Researcher: The target is a bacterial helix-turn-helix transcriptional regulator of the ArsR family: MDFDKTKNYAREAEILKALGHPVRLKIVAGLLSETCNVKKIWECLELPQATVSQHLALLKSKGIIEGHRTGVEVFYTVISDDARRIVQAVFQLSNPL
The starting antibody Fv is: VH: QVQLVQSGAEVKKPGSSVKVSCKASGGIYRIIYISWVRQAPGQGLEWMGWIKLLGGIANYAQKFQGRVIITADESSNTAYMELNSLKSEDTAVYYCAKIRLGFDFSTFRFSFTGFSIWGQGTMVTVSS VL: DIVLTQTPLSLPVSLGDQASISCRSSQSLLDSNGNTQLHWYLQKPGQSPKLLIYKVSNRYSGVPDRFSGSGSGTDFTLKISRVEAEDLGVYFCSQDKNGTSITFGAGTKLELK

Modelled complex:
């Protein structure tokens, strides 16, 4: 499929759909911040590691995050500027920053 | 780990302007706020304002409102601070610093957790 | 703006002493989220400031456990249990409660007697 970025917005829609889940939105917000250890994000979410791993895999498949292996551990970074912009817009309004 | 590198020292005449740059590298995949803080010789720290590198909306200290312009260039991850109508009392070291950002998963809110990384400082001397 | 008043402005010590630095704010630093937005920095001679403590009592990464912060509301304290030579310099408290009006205390110089 050959996307015309000015016409169909399919990439942006995929990012919005991926972020349109409470757990995935929180994962991305946590990865964009510095007070939750990225190696233990499931503890911050109070969710089973397997559940969080499924959401991480979806976010990775959509090009929102990238995994980095350091020994036996994997940590994630947000690589989508659109996802970063969406999270900034969604969360900044509830707190006077 | 984020690193902040500032432009070099400046000597300026009263009435002129100065523009200091602050380039962020490493760790730029997070929400990055760059704050500007100055320190006159032998004196304390004075906050001037901050900006998000992505999104580019600045927030200013009331004292500097109307004299300072803070901008960001998203493509180079560089923040700028421009101070206009310079006076001798503007002689200071100008720092950029990254504001550390925390996220609370129980309230779903971001909060500032201090200025965690500082640039090396840029001496600006205003003399006739 | 929220005014932060540090005492003392100068604190002479001997190495191995306990040191205590006070920061008092003109209004409560407790925000609507339950966070108390008071932070501590150390500036050594000729260096940029470095973050020590954030949100009253949390040590930043790499900060030794001889540093501790405490307090609530308007009254805050930084303690150093055993002063070492590398701890000498100027300590600043700072607040960012509203995010749009960040202020610093005047500083406390920790110096040898």
């Amino acid at each position: 499929m050959d996307f015309d970025k000015t016409k169909n917005y399919a990439r942006e829609a995929e990012i919005l759909k991926a972020l349109g889940h409470p757990v995935r939105l929180k994962i991305v917000a946590g990865l964009l911040s510095e007070t939750c250890n990225v190696k233990k994000i499931w503890e911050c979410l109070e969710l089973p590691q397997a559940t969080v791993s499924q959401h991480l895999a979806l976010l990775k498949s959509k090009g929102i995050i990238e995994g980095h292996r350091t020994g036996v551990e994997v940590f994630y970074t947000v690589i989508s500027d659109d996802a970063r912009r969406i999270v900034q817009a969604v969360f900044q309004l509830s707190n006077p920053l | 780990q984020v690193q902040l590198v500032q432009s070099g020292a400046e000597v300026k005449k009263p009435g002129s302007s100065v523009k200091v740059s602050c380039k962020a590298s490493g760790g730029i995949y997070r929400i990055i706020y760059i704050s500007w803080v100055r320190q006159a010789p032998g004196q304390g720290l004075e906050w001037m304002g901050w900006i998000k590198l992505l999104g580019g909306i600045a927030n200013y200290a009331q004292k500097f409102q109307g004299r300072v312009i803070i901008t960001a260039d998203e493509s180079s991850n560089t923040a700028y601070m421009e101070l206009n109508s310079l006076k001798s009392e503007d002689t200071a070291v100008y720092y950029c610093a990254k504001i550390r950002l925390g996220f609370d998963f129980s309230t779903f809110r971001f909060s500032f957790t201090g200025f965690s990384i500082w640039g090396q400082g840029t001496m600006v001397t205003v003399s006739s | 703006d929220i005014v932060l008043t540090q005492t003392p402005l100068s604190l002479p010590v001997s190495l191995g002493d306990q040191a205590s630095i006070s920061c008092r704010s003109s209004q409560s630093l407790l925000d609507s989220n339950g966070n108390t937005q008071l932070h501590w920095y150390l500036q050594k001679p000729g260096q940029s400031p470095k973050l020590l403590i954030y949100k009253v009592s949390n040590r930043y990464s790499g900060v030794p456990d001889r540093f501790s912060g405490s307090g609530s509301g308007t009254d805050f304290t930084l303690k150093i249990s055993r002063v070492e030579a590398e701890d000498l310099g100027v300590y600043f408290c700072s607040q960012d409660k509203n995010g749009t009006s960040i202020t610093f205390g005047a500083g406390t110089k920790l110096e040898l007697k």
How does it sit?

Modeller: Every structure and every gain, loss or tie described here is computed, not measured. Numbering runs sequentially along each chain. The heavy chain makes the contacts: its CDR-H1 and CDR-H2 meet target L32 and the helix bearing R84, R85 and Q88. CDR-H3 holds target E34 and lays phenylalanines against K26, A29, L45 and F91.

Researcher: What verdict would you give heavy-chain I31→L + R109→K?

Modeller: Favourable; predicted binding goes up, making this the running best. In CDR-H1, L31 keeps isoleucine's backbone hydrogen bond to target L32 and its packing on L32 and Q88. In CDR-H3, K109 gives up arginine's hydrogen bond to target S94, while heavy-chain K52 gains packing on Q88. Neither substitution can be credited alone.

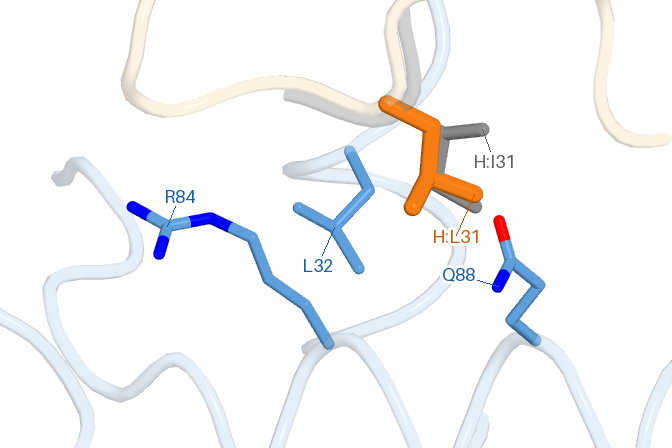
Heavy-chain I31→L, old side chain gray and new orange, with target L32, R84 and Q88 in blue. The close-ups each come from a single predicted structure, whose polar contacts are dashed; the discussion ignores those that don't recur across predictions.

Researcher: Consider light-chain Q37→Y. Does it raise, lower or preserve binding?

Modeller: It is predicted to raise it, and is carried forward. This CDR-L1 glutamine has no steady contact, whereas tyrosine packs on target N95. Heavy-chain W50, K109 and F112 also gain contacts with target L97, Q92 and N95, respectively, so the larger ring may help seat the target's tail.

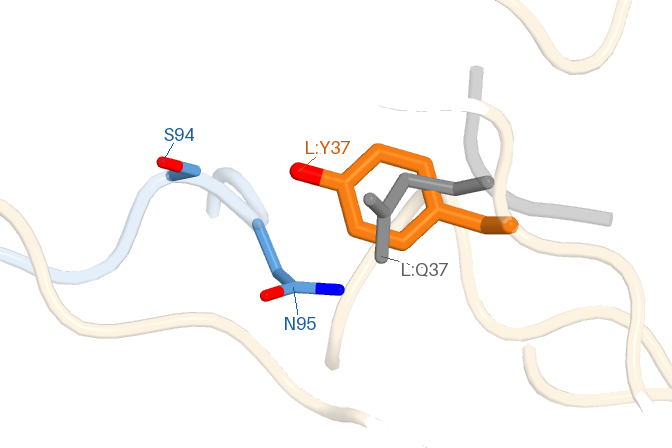
Light-chain Q37→Y with target S94 and N95.

Researcher: Would heavy-chain F105→V count as affinity-maturing?

Modeller: No, predicted affinity stays flat, so F105 remains. This CDR-H3 ring covers target K26, G30, C44 and L45; valine reaches only L45 and E46. Heavy-chain F103 picks up L45, perhaps compensating.

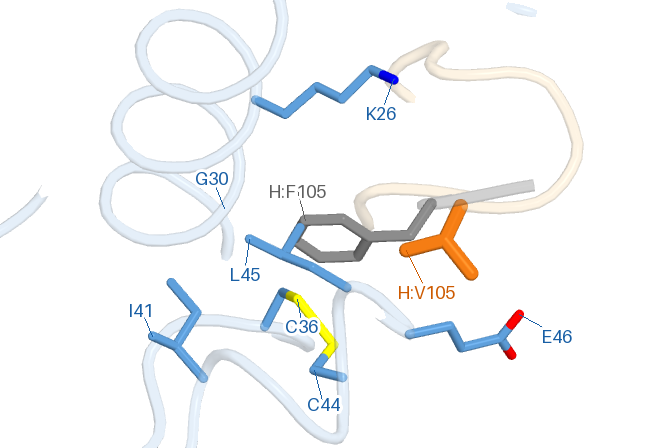
Heavy-chain F105→V with target K26, G30, C44, L45 and E46.

Researcher: Your verdict on heavy-chain L31→M?

Modeller: Unfavourable; modelled binding goes down, and L31 stays. Methionine still packs on target L32 and Q88, but loses leucine's contact with R84 and the backbone hydrogen bond to L32. A branched side chain may position this backbone better, since isoleucine also makes that bond.

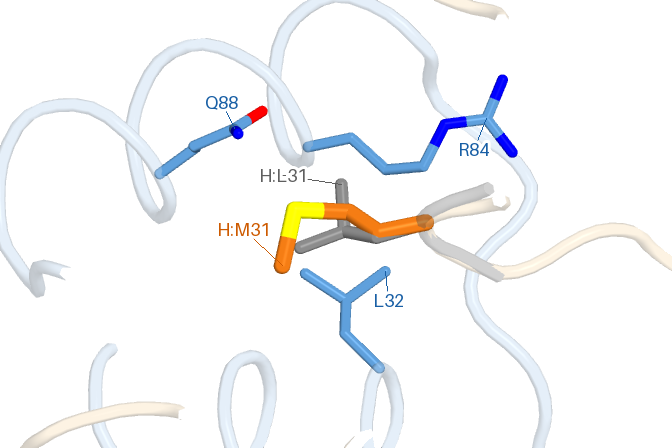
Heavy-chain L31→M with target L32, R84 and Q88.

Researcher: What does heavy-chain R30→K + L101→A do to binding?

Modeller: It preserves predicted binding, leaving the running best unchanged. In CDR-H1, lysine keeps arginine's contacts with target L32, S33 and E34, adding a hydrogen bond to the target's L31 backbone. In CDR-H3, alanine retains leucine's backbone bond to target E34, which needs no particular side chain.

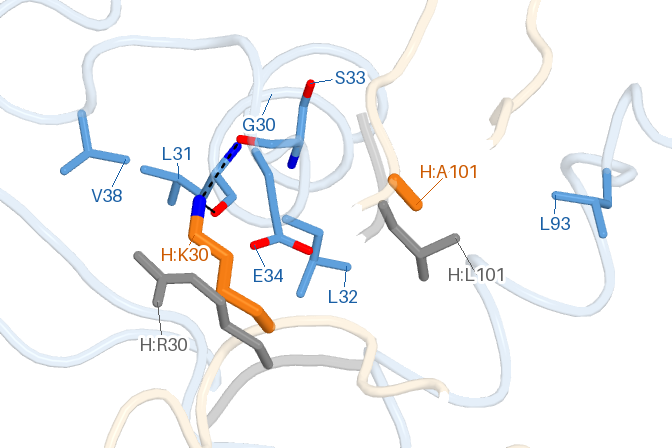
Heavy-chain R30→K + L101→A with target L31, L32, S33 and E34.

Researcher: Would heavy-chain G102→T mature affinity?

Modeller: No, computed affinity is level, and glycine stays. This CDR-H3 position only grazes target S33 and T35. Threonine also brushes E34, but its hydroxyl finds no steady partner.

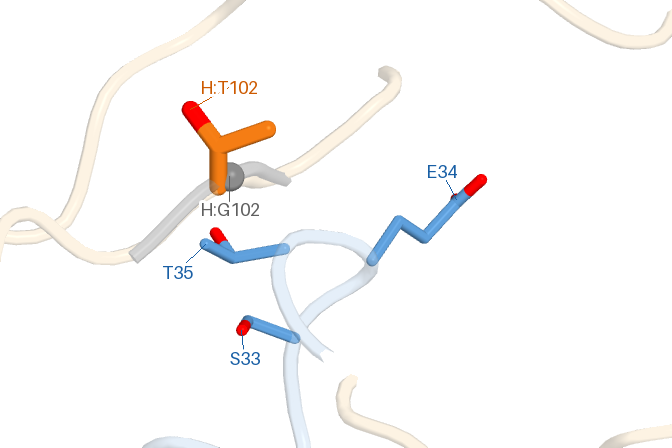
Heavy-chain G102→T with target S33, E34 and T35.

Researcher: How would you judge heavy-chain L54→F?

Modeller: Unfavourable; predicted binding falls, so it is dropped. This CDR-H2 leucine packs on target R84 and R85, and its backbone bonds to Q88. Phenylalanine keeps only R84, and the salt bridge from heavy-chain framework E74 to R85 disappears. The rigid ring probably fits poorly against this helix.

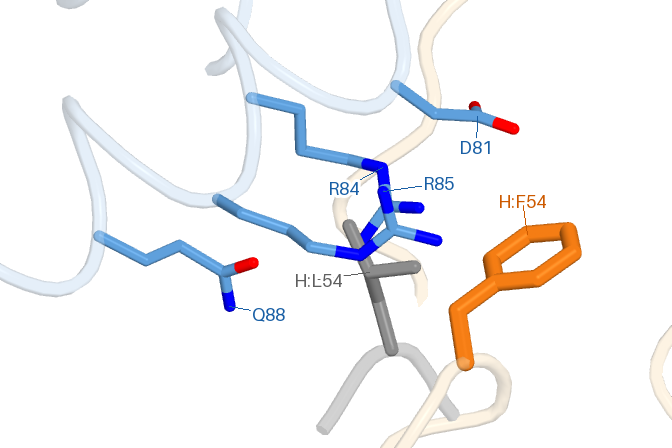
Heavy-chain L54→F with target R84, R85 and Q88.

Researcher: Consider heavy-chain F103→L + light-chain N98→F. Up, down or preserved?

Modeller: Preserved, in the predictions, and neither is kept. Heavy-chain L103 repeats the ring's packing on target A29 and F91 and its backbone bond to T35. In CDR-L3, phenylalanine packs on target P96, which asparagine hardly reaches, but heavy-chain W50 loses target L97. The effects could offset each other.

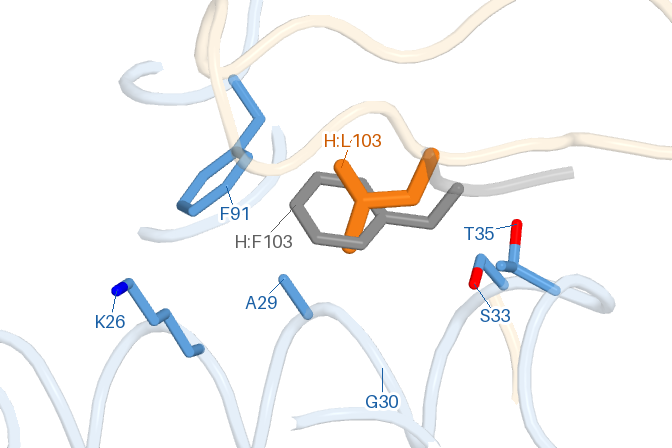
Heavy-chain F103→L with target A29, T35 and F91.

Researcher: Is heavy-chain Y33→F affinity-maturing?

Modeller: No, expected affinity is flat, and tyrosine remains. This CDR-H1 ring just skims target Q88, and phenylalanine skims Q88 and L93. The hydroxyl seems to contribute little in this design.

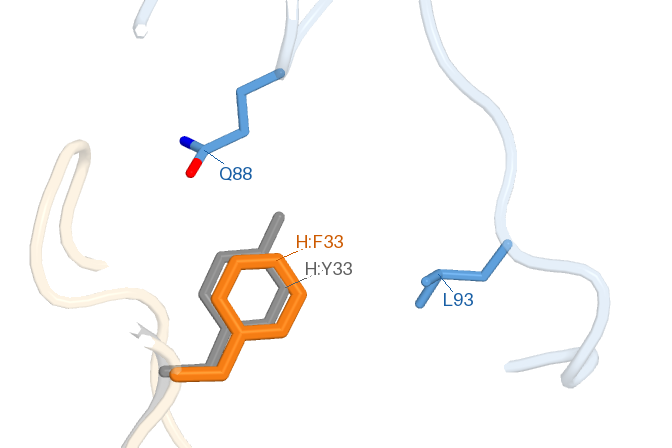
Heavy-chain Y33→F with target Q88 and L93.

Researcher: What is the verdict on heavy-chain L54→M?

Modeller: Neutral; predicted binding holds, and leucine stays. Methionine retains the packing on target R84 and R85 and the backbone bond to Q88, and also reaches D81. Its flexible chain apparently adapts where phenylalanine cannot.

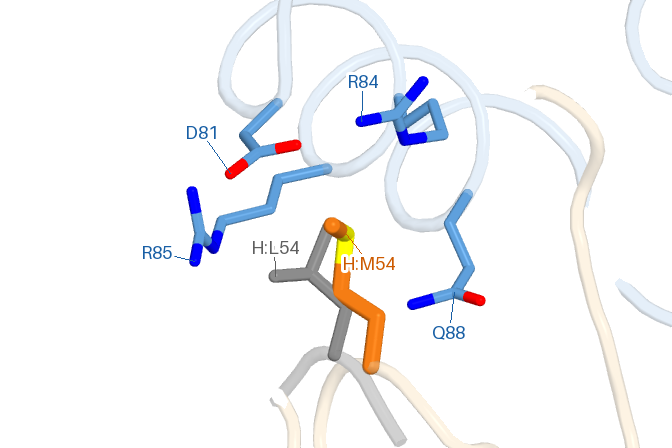
Heavy-chain L54→M with target D81, R84, R85 and Q88.

Researcher: Does light-chain N35→Y raise, lower or preserve binding?

Modeller: It preserves modelled binding and is not adopted. Both side chains at this CDR-L1 position have only glancing contact with target S94, so the added ring buys no real packing.

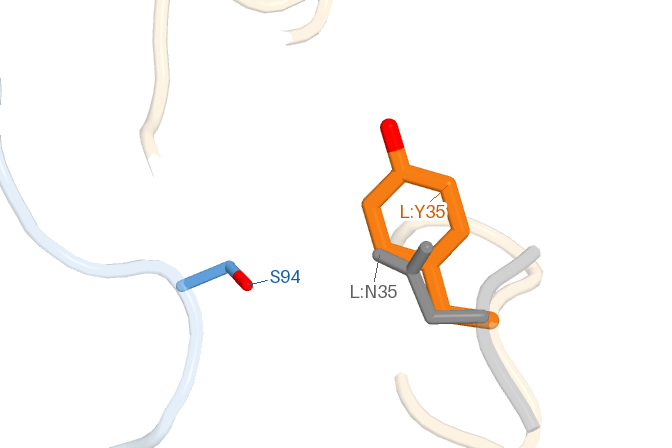
Light-chain N35→Y with target S94.

Researcher: Would heavy-chain I28→Q mature affinity?

Modeller: No, predicted affinity barely moves, so isoleucine stays. Either residue bonds to target R84 through its CDR-H1 backbone, which may explain the tolerance. Heavy-chain R30 gains hydrogen bonds to target N37 and R84 without evident benefit.

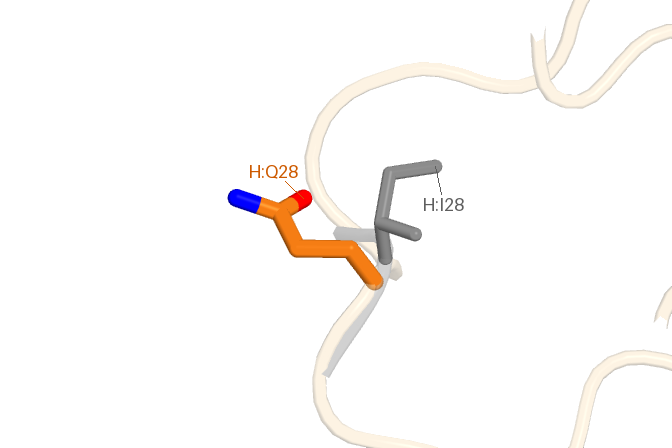
Heavy-chain I28→Q, with no target residue near enough to draw.

Researcher: And your verdict on heavy-chain L101→V?

Modeller: Neutral; computed binding is flat, and leucine remains. Valine keeps the backbone pairing with target E34 and adds another backbone hydrogen bond to it, while heavy-chain I28 and L54 lose theirs to target R84 and Q88. Again the backbone seems to matter more than the side chain.

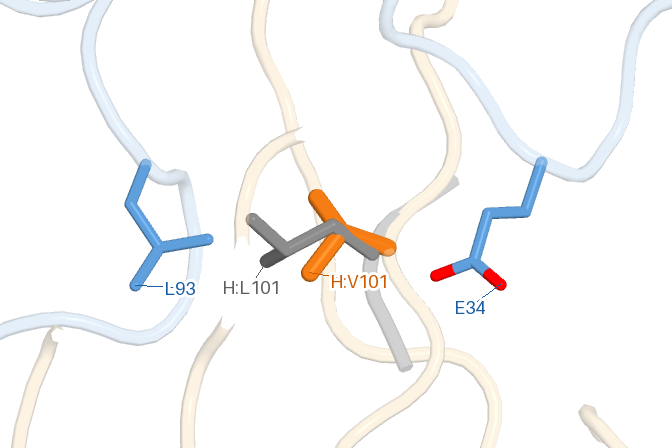
Heavy-chain L101→V with target E34 and L93.

Researcher: Consider heavy-chain L31→A + L54→E. Which way does binding go?

Modeller: The pair lowers predicted binding and is discarded. Alanine loses leucine's packing and its backbone bond to target L32. Glutamate forms salt bridges with target R84 and R85, replacing leucine's packing and backbone bond to Q88. Charge pairing evidently fails to cover the losses, though neither substitution can be blamed alone.

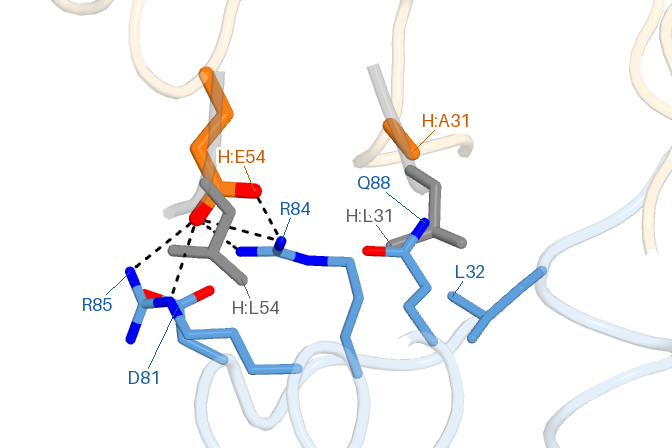
Heavy-chain L31→A + L54→E with target L32, R84, R85 and Q88.

Researcher: Would heavy-chain S111→L be affinity-maturing?

Modeller: Yes, it matures predicted affinity and becomes the running best. Serine and leucine alike merely brush target L93, S94 and N95, so direct contacts do not explain the gain. Heavy-chain R30 trades its hydrogen bond to target S33 for a salt bridge with E34; a subtle shift in CDR-H3 might be responsible.

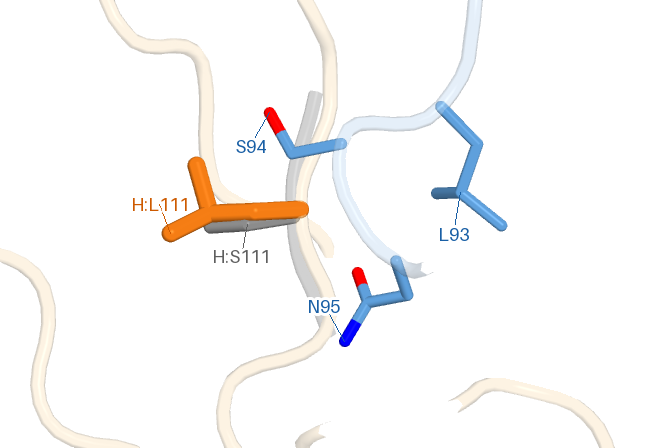
Heavy-chain S111→L with target L93, S94 and N95.

Researcher: Which design comes out best overall?

Modeller: The one carrying heavy-chain I31→L + R109→K + S111→L and light-chain Q37→Y. It is predicted to bind far better than the start, with a confidently modelled interface: VH: QVQLVQSGAEVKKPGSSVKVSCKASGGIYRLIYISWVRQAPGQGLEWMGWIKLLGGIANYAQKFQGRVIITADESSNTAYMELNSLKSEDTAVYYCAKIRLGFDFSTFKFLFTGFSIWGQGTMVTVSS VL: DIVLTQTPLSLPVSLGDQASISCRSSQSLLDSNGNTYLHWYLQKPGQSPKLLIYKVSNRYSGVPDRFSGSGSGTDFTLKISRVEAEDLGVYFCSQDKNGTSITFGAGTKLELK

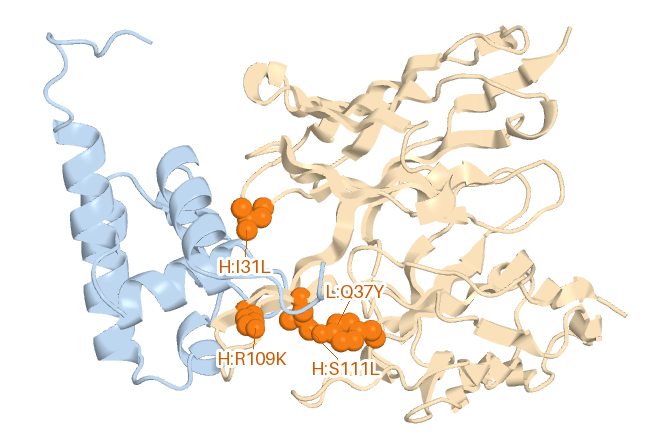
The final complex, target pale blue and binder pale orange, with side chains that differ from the start as orange spheres.

Researcher: What does this target want from a binder?

Modeller: The predictions favour aliphatic packing around target L32, R84, R85 and Q88: a branched residue such as leucine at heavy-chain 31, and leucine or methionine at 54. In the best design, heavy-chain R30, K98 and R100 surround target E34 with positive charge, while E74 pairs with R85. Heavy-chain F103, F105, F108 and F110 cover the patch around target K26, A29, L45 and F91, although smaller hydrophobic residues appear tolerated at 103 and 105. Heavy-chain 28 and 101 work through their backbones and accept other side chains.

Near the target's tail, the predictions favour light-chain Y37 and heavy-chain L111, possibly indirectly: in the final model, heavy-chain K109, F110 and F112 and light-chain CDR-L3 make most of the contacts there. They argue against methionine at heavy-chain 31, phenylalanine at 54, and giving up both leucines for alanine and glutamate, even with the salt bridges that brings.